The binder covers one face of a helix and the neighbouring loops on a Roadblock/LAMTOR2 domain-containing protein from Nitrososphaerota. This surface has a largely hydrophobic middle, with acidic residues toward both ends.

Target sequence: MQKDYLESFCREILANNQSIRFVGIANHLGSLIATVYRRGLVPLMTKEETSQYSIQAVLRAATREDFESKIGRLEYSIGKYEKLIRATVPIIFGNSETKRYYLLLSFDSDSDAISIIDKKVLLYIAKNKDYFI

Starting minibinder, 75 residues: SRRRRRLRRIIAYFVESSLESLRDDRRAARRRGTPEGRARAEYDARKIRGVRELRELLERGAPDPEVLAKVRAIL

Computed backbone of the complex, before any changes:
Amino acid sequence: MQKDYLESFCREILANNQSIRFVGIANHLGSLIATVYRRGLVPLMTKEETSQYSIQAVLRAATREDFESKIGRLEYSIGKYEKLIRATVPIIFGNSETKRYYLLLSFDSDSDAISIIDKKVLLYIAKNKDYFI
Amino acid sequence: SRRRRRLRRIIAYFVESSLESLRDDRRAARRRGTPEGRARAEYDARKIRGVRELRELLERGAPDPEVLAKVRAIL
């Protein structure tokens, strides 16, 4: 039920951004609750490796909260790798500790990932907050 | 605080998931029976020790700064 619903959200992001390889949603602990890959893609990482990456990404985001009072809320983080670009986008619309989600993206290594996130992904999240309430 | 409790829950989940995953990885690397497999298994063993140290910090109730320093060293 929630999985199918959130996968629709992920598919829309993937369908509108040809440079995106993978869209996933992690819950507040970093467990993946929705994943969609680009059609025909052979993933570079196994399902188990991707799950572990998700947990680590959420943990990294959580450790950065200590600095938000000084520099503002974390909007996203990017890791540029030789073979791909990864991003983590927190999706937090309220005060609930369990209604915190993290969007996980990977992009082709030659992508303008910052522009895609700023101009398309963040706007789509803001217009579709009902998926996360 | 709620933020501190949430962080500790995330760390605990990371510890258990990582140990499970790393033990599986080490076993698979050993099964290859190659020098590359043995080298990978040694790398996995070092990571397992680090995560176990983090678990010990959590279990004995170490202060947040010590726990976070260990998390950052592992990540």
């Amino acid at each position: 039920m929630q999985k199918d619903y959130l996968e629709s959200f992920c598919r829309e992001i993937l369908a509108n951004n040809q440079s995106i390889r993978f869209v996933g949603i992690a819950n507040h602990l970093g467990s993946l609750i929705a994943t969609v890959y680009r059609r025909g893609l052979v993933p570079l990482m196994t399902k188990e490796e991707t799950s572990q990456y998700s947990i680590q990404a959420v943990l990294r985001a959580a450790t950065r909260e200590d600095f938000e009072s000084k520099i503002g809320r974390l909007e996203y983080s990017i890791g540029k790798y030789e073979k791909l670009i990864r991003a983590t986008v927190p999706i937090i619309f309220g005060n609930s500790e369990t209604k915190r989600y993290y969007l996980l993206l990977s992009f082709d290594s030659d992508s303008d990932a910052i522009s895609i996130i700023d101009k398309k992904v963040l706007l789509y999240i803001a217009k579709n907050k009902d998926y996360f309430i | 605080s709620r933020r501190r409790r949430r962080l500790r829950r995330i760390i605990a989940y990371f510890v258990e998931s990582s140990l499970e995953s790393l033990r599986d990885d080490r076993r698979a690397a050993r099964r290859r029976g190659t020098p590359e497999g043995r080298a990978r298994a040694e790398y996995d063993a070092r990571k397992i020790r680090g995560v176990r140290e983090l678990r010990e910090l959590l279990e004995r109730g170490a202060p947040d700064p010590e726990v976070l320093a260990k998390v950052r060293a592992i990540l």

The binder's first helix makes most of the contacts, helped by its third helix and tail. All structures and binding effects here are computed, not measured. Each trial alters the parent, meaning the best design so far.

Trial 1. Binder R6 forms salt bridges with target E65 and E97 and lies against R100, while binder R72 grazes target T63 and F67. What do R6->P and R72->Y do?

Prediction: The modelled interaction gets weaker, so the parent stays. P6 rests on target E97 without the salt bridges, and Y72 meets target T63. Lost charge pairing and proline's strain on a helix are plausible causes.

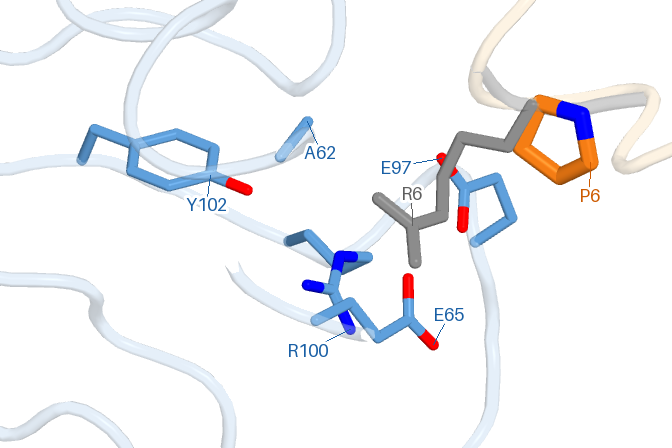
R6->P beside target E65, E97 and R100, with the old side chain gray, the new one orange and target residues blue. Throughout, dashed lines are the polar contacts of just the one model drawn; the discussion ignores those that don't recur across predictions.

Trial 2. Binder Y13 sits against target L29, S31 and I55, and binder S18 hydrogen-bonds to target Q52. How do Y13->W and S18->A fare?

Prediction: Predicted affinity is much lower, and both swaps are dropped. No reliable bound structure emerges. Tryptophan may be too bulky, and alanine lacks serine's hydroxyl, so either could be responsible.

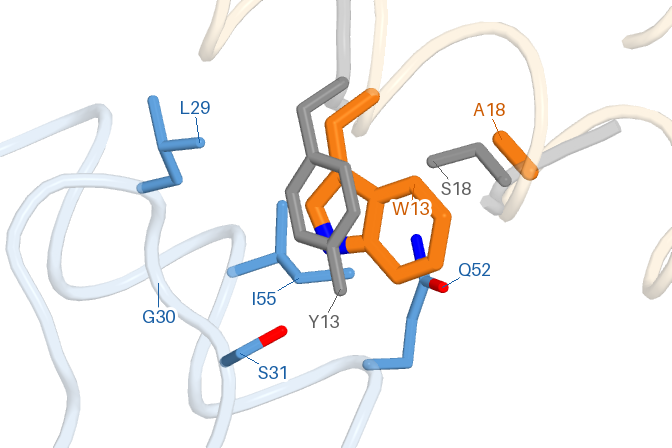
Y13->W and S18->A with target L29, S31, Q52 and I55.

Trial 3. Suppose Y13->W, facing target L29, S31 and I55, comes with R26->Y, at a first-helix position without lasting target contact. What follows?

Prediction: This design is predicted to bind far more weakly and is discarded. Its placement is also uncertain. The shared tryptophan becomes the main suspect, though it is not tested alone.

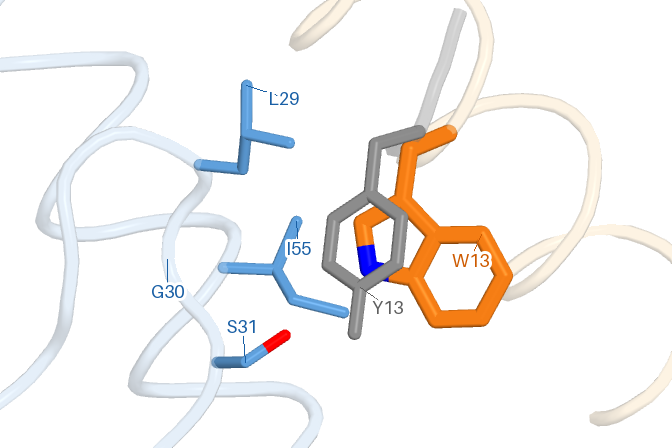
Y13->W with target L29, G30, S31 and I55.

Trial 4. Binder R6 pairs with target E65 and E97, and binder R72 brushes target T63 and F67. What comes of R6->K and R72->A?

Prediction: The pair is predicted to be very damaging, and the parent stands. No dependable pose is found. Lysine keeps the charge but may not bridge two carboxylates as arginine's broad guanidinium group can; the alanine could also contribute.

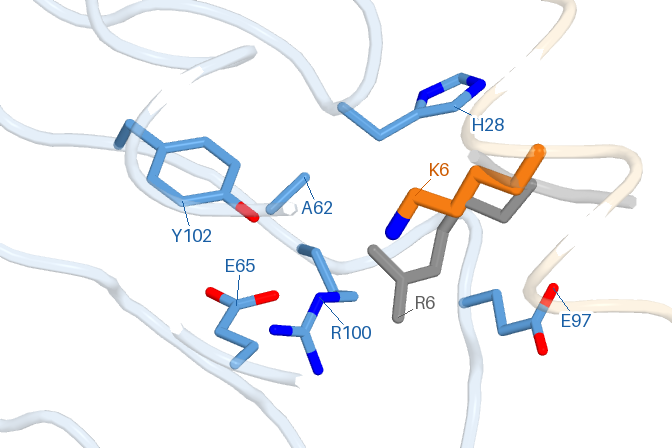
R6->K with target H28, E65, E97 and R100.

Trial 5. What if Y13->L replaces the ring lying on target L29, S31 and I55, while S18->A replaces the serine bonded to target Q52?

Prediction: Predicted binding is greatly reduced, so neither is kept. The binder cannot be placed with confidence. Leucine may fill the tyrosine's site poorly, although the missing serine hydroxyl is another candidate.

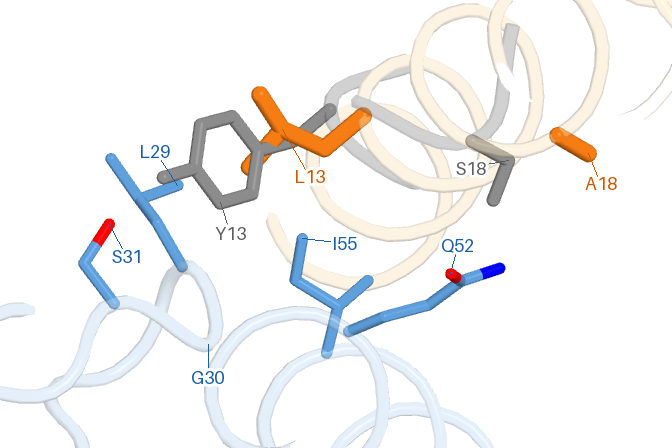
Y13->L and S18->A with target L29, S31, Q52 and I55.

Trial 6. Binder S17 hydrogen-bonds to target Q52, which binder S21 just reaches. Binder R2 skims target N95 and E97, and binder I74 makes no regular contact. What is the effect of R2->A, S17->Y, S21->F and I74->L?

Prediction: Predicted affinity is higher, and all four swaps enter the parent. Y17 lies against target S51, Q52 and I55, and F21 covers target E48, E49 and Q52. A2 hardly meets the target, and L74 stays clear. The rings, one helical turn apart, probably help by burying surface beyond serine's reach, but no swap is isolated.

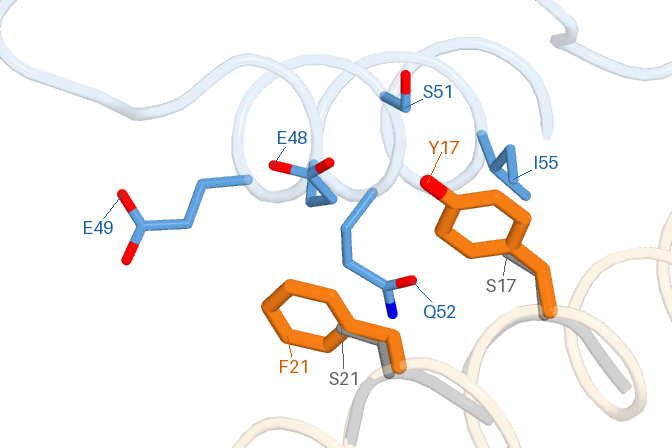
S17->Y and S21->F with target E48, E49, S51, Q52 and I55.

Trial 7. Binder R6 still bridges target E65 and E97, and binder Y13 covers target L29, S31 and I55. How does the new parent respond to R6->H and Y13->L?

Prediction: The modelled interaction gets much weaker, and the parent is retained. H6 touches target H28 and E97 and hydrogen-bonds to the H28 backbone, while L13 keeps only target L29. New contacts elsewhere, including a salt bridge from binder R3 to target E65, apparently cannot replace the arginine's bridges and the tyrosine's coverage.

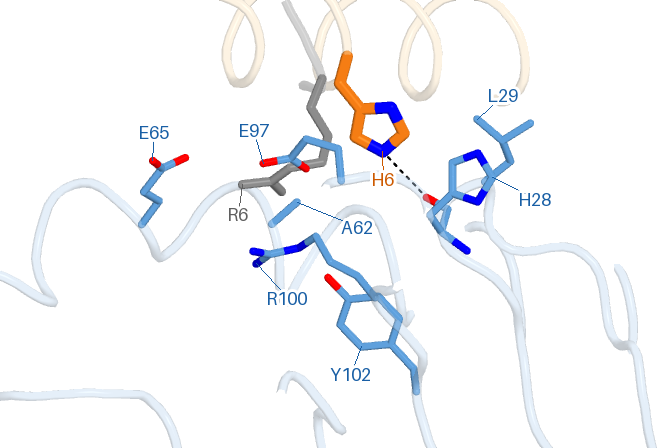
R6->H with target H28, E65 and E97.

Trial 8. Binder L7 rests on target A62, and binder F14 on target I55, Q56 and L59. Binder R3 grazes target E65 and D66, and binder R9 target L29 and E97. What happens with R3->V, L7->D, R9->D and F14->G?

Prediction: Predicted binding is sharply reduced, and the set is dropped. There is no trustworthy pose to inspect. Glycine likely empties the hydrophobic centre and loosens the helix, while D7 would put charge against a nonpolar patch.

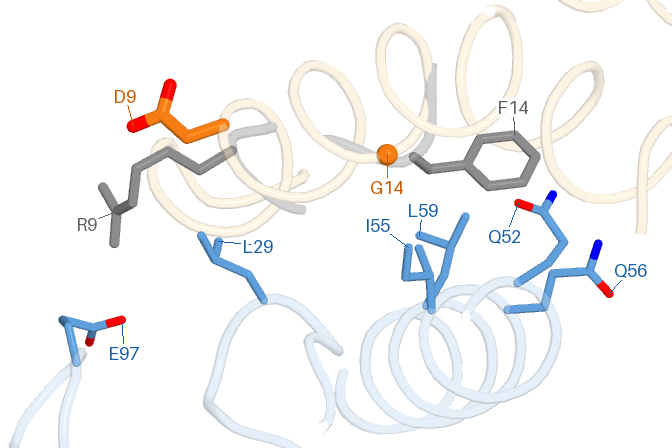
F14->G and R9->D, laid onto the parent's pose, with target L29, I55, Q56, L59 and E97.

Trial 9. Binder L7 meets target A62, binder I10 target L29 and L59, and binder F21 target E48, E49 and Q52. Binder R72 brushes target T63. What do L7->Y, I10->V, F21->H and R72->N bring?

Prediction: The variant is predicted to bind much more weakly and is set aside. Y7 reaches target A62 and T63, but V10 loses target L29, H21 only skims target E48, and N72 has no lasting contact. Thinner packing at positions 10 and 21 may outweigh the tyrosine's extra reach.

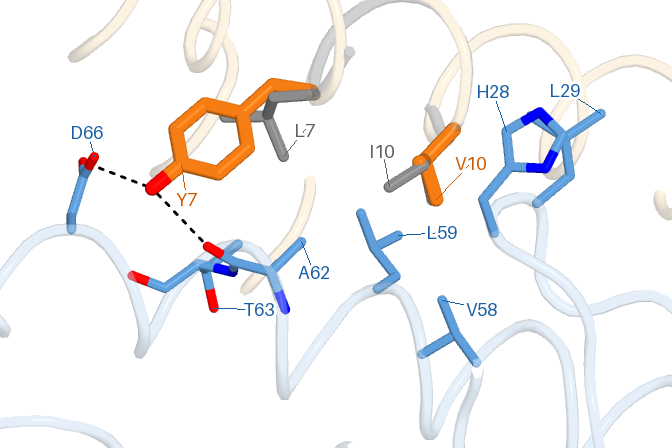
I10->V and L7->Y with target L29, L59, A62 and T63.

Trial 10. Binder R9 lightly touches target L29 and E97, while binder I48, in the second helix, lies off the interface. How do R9->E and I48->R turn out?

Prediction: Together they are predicted to be advantageous, and both join the parent. E9 only grazes target H28 and L29, R48 stays off the interface, and binder D25 now sits near the like-charged target E49. These contacts do not explain the gain.

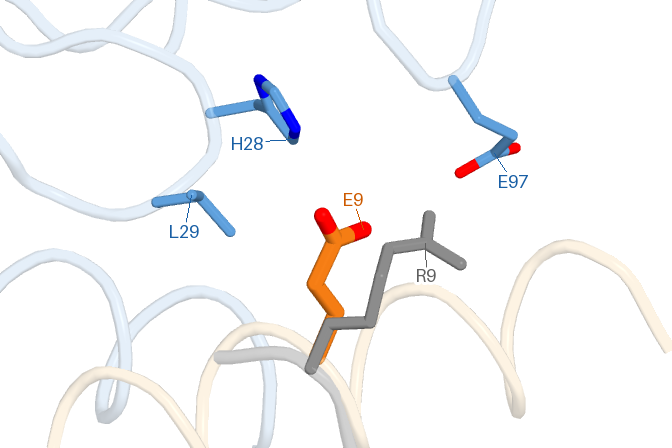
R9->E with target H28, L29 and E97.

Trial 11. Binder R3 skims target E65, D66 and E97, and the binder's terminal L75 nestles against target Q56, L59 and R60. What results from R3->K and L75->Y?

Prediction: Predicted affinity is far lower, leaving the parent in place. Y75 keeps the leucine's neighbours and hydrogen-bonds to the target Q56 backbone. K3 brushes only target E97, and binder R4 loses a salt bridge to target D66. These modest changes do not readily account for so large a drop.

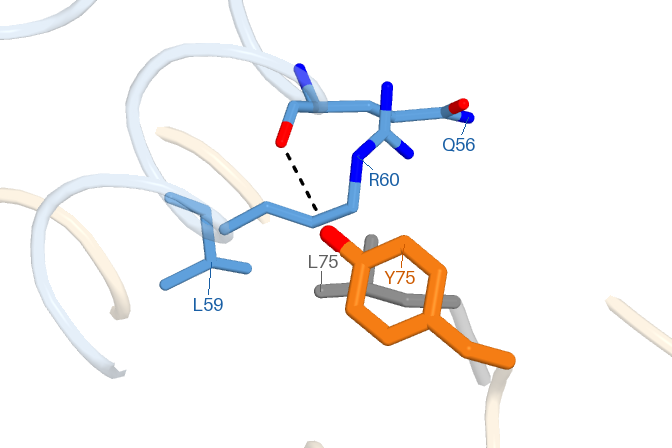
L75->Y with target Q56, L59 and R60.

Trial 12. Binder K47 and R52, both in the second helix, have no consistent contact with the target. What do K47->Q and R52->I do?

Prediction: Predicted binding is improved, and this design becomes the parent. Neither new residue engages the target, and the bridge from binder R4 to target D66 disappears here too, so contacts offer no explanation. Less positive charge might steady the arginine-rich binder's own fold.

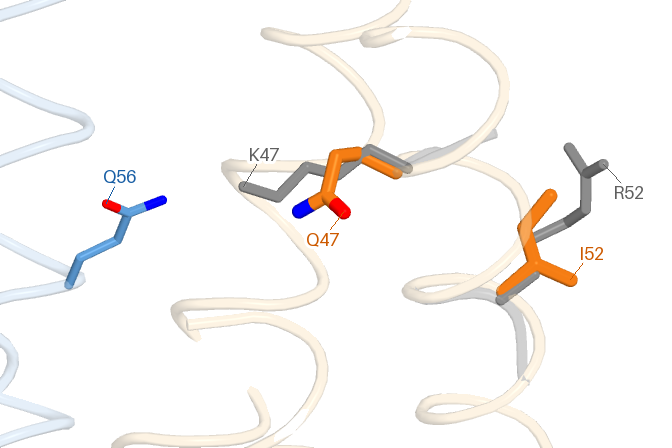
The binder's K47->Q and R52->I with target Q56.

Trial 13. Binder L7 and F14 cover target A62, I55, Q56 and L59. Binder S18 bonds to target Q52, and binder F21 lies over target E48, E49 and Q52. How do L7->E, F14->V, S18->L and F21->E fare?

Prediction: They are predicted to be severely damaging, and none is kept. The binding arrangement is unresolved. E21 would probably be repelled by the target's glutamates, while the other swaps sacrifice hydrophobic packing and a hydrogen bond.

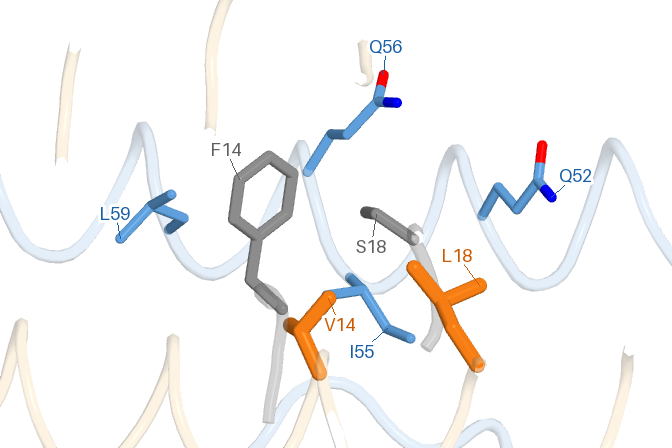
F14->V and S18->L with target Q52, I55, Q56 and L59.

Trial 14. Binder Y13 contacts target L29, S31 and I55. Binder Y17 covers target S51, Q52 and I55 and now hydrogen-bonds to the target E48 backbone. What follows from Y13->T and Y17->N?

Prediction: The variant is predicted to bind more weakly, so both tyrosines stay. T13 and N17 each retain only target I55, suggesting that small polar side chains cannot span the surface the rings cover.

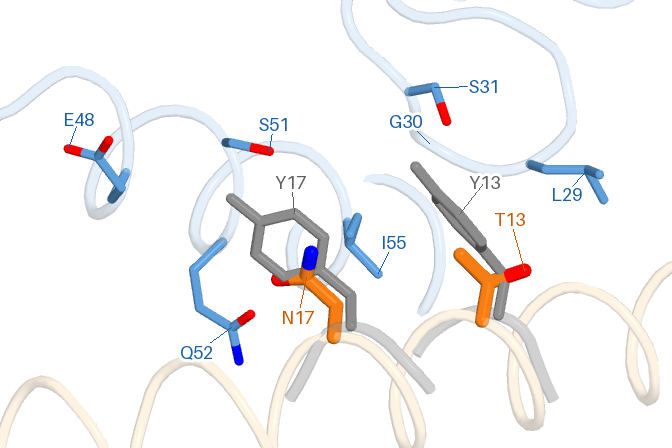
Y17->N and Y13->T with target L29, S31, E48, Q52 and I55.

Trial 15. Binder Y17 bonds to the target E48 backbone, and binder F21 rests on target E48, E49 and Q52. What about Y17->F and F21->L?

Prediction: Predicted affinity is lower, and the parent remains. F17 lies against target E48, S51, Q52 and I55 but has no hydroxyl for the hydrogen bond, and L21 no longer reaches target E49. Either loss could matter, as could binder R72 giving up a hydrogen bond to the target T63 backbone.

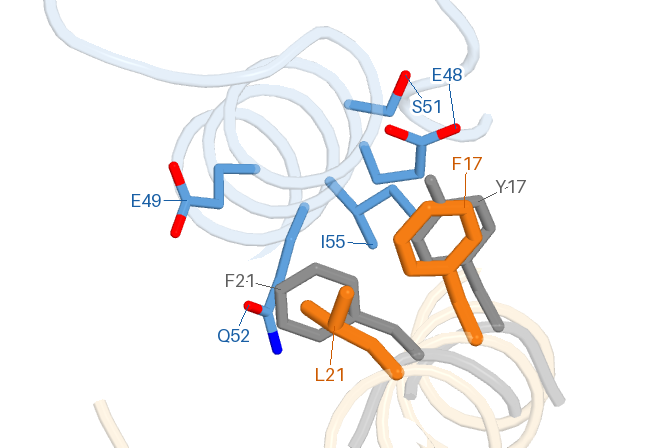
Y17->F and F21->L with target E48, E49, S51, Q52 and I55.

Trial 16. Binder Y13, Y17 and F21 line the target from L29 past I55 to E48, and binder R72 bonds to the target T63 backbone. What comes of Y13->W, Y17->N, F21->T and R72->K?

Prediction: The modelled interaction gets far weaker, and the swaps are discarded. W13 and N17 hold only target I55, T21 only target Q52, and K72 loses the backbone bond. Binder S18 also releases target Q52. Reduced coverage along the helix is the likely cause; even the larger tryptophan misses the target loop that tyrosine reaches.

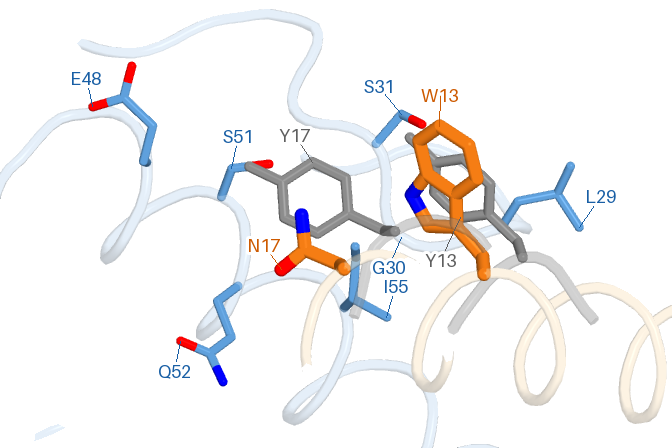
Y17->N and Y13->W with target L29, S31, E48, Q52 and I55.

Trial 17. Binder R6 pairs with target E65 and E97, and binder I10 fits among target L29, V58 and L59. Binder S18 and R72 hydrogen-bond to target Q52 and T63, respectively. What happens with R6->K, I10->Y, S18->L and R72->H?

Prediction: Predicted binding is heavily reduced, and the parent stands. No convincing complex emerges. Tyrosine may overfill the isoleucine's site, while the other swaps put polar contacts at risk.

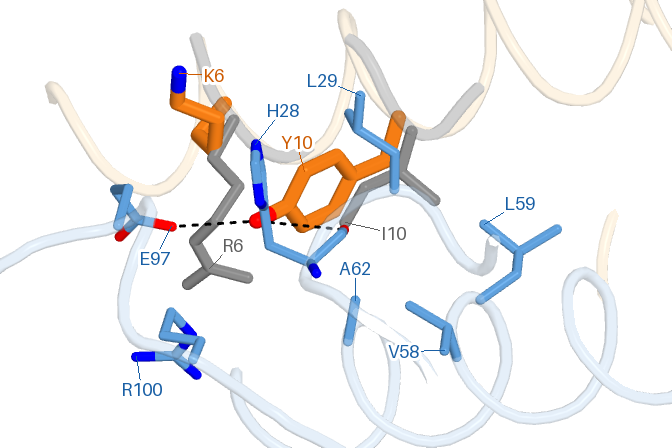
I10->Y and R6->K with target L29, V58, L59 and E97.

The best design is the one from trial 12, which has a confidently modelled interface and is predicted to bind much more tightly than the start. It carries R2->A, R9->E, S17->Y, S21->F, K47->Q, I48->R, R52->I and I74->L.

Final sequence: SARRRRLREIIAYFVEYSLEFLRDDRRAARRRGTPEGRARAEYDARQRRGVIELRELLERGAPDPEVLAKVRALL

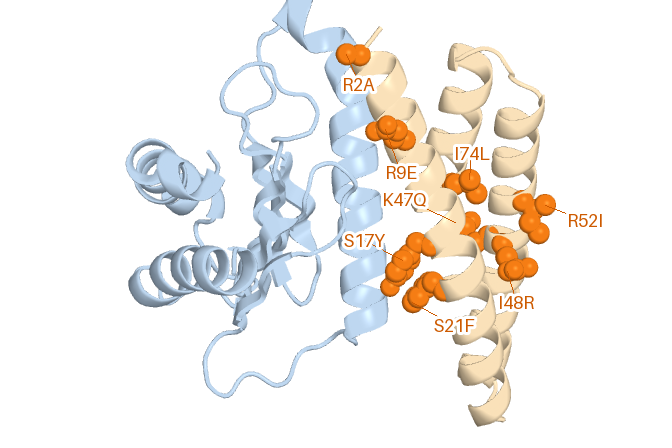
The final complex, with the target pale blue, the binder pale orange and side chains that differ from the start as orange spheres.

For this target, the predictions favor a helix with a continuous hydrophobic and aromatic face, though grouped swaps leave each position's role an inference. Binder L7, I10 and F14 cover the middle, around target I55, L59 and A62, supported by binder V71 and L75. Tyrosine suits binder position 13, where it reaches the target loop, and position 17, where it combines packing with a bond to the target backbone. Phenylalanine at 21 extends the cover to target E49.

Around that face, the predictions favor arginine at binder position 6 for target E65 and E97, serine at 18 for target Q52, and arginine at 72 for the target T63 backbone. They also reward some changes away from the interface. They disfavor combinations that shrink the aromatic residues, put acids on the packing face, place tryptophan at 13 or tyrosine at 7, 10 or 75, or replace binder R6, even with lysine.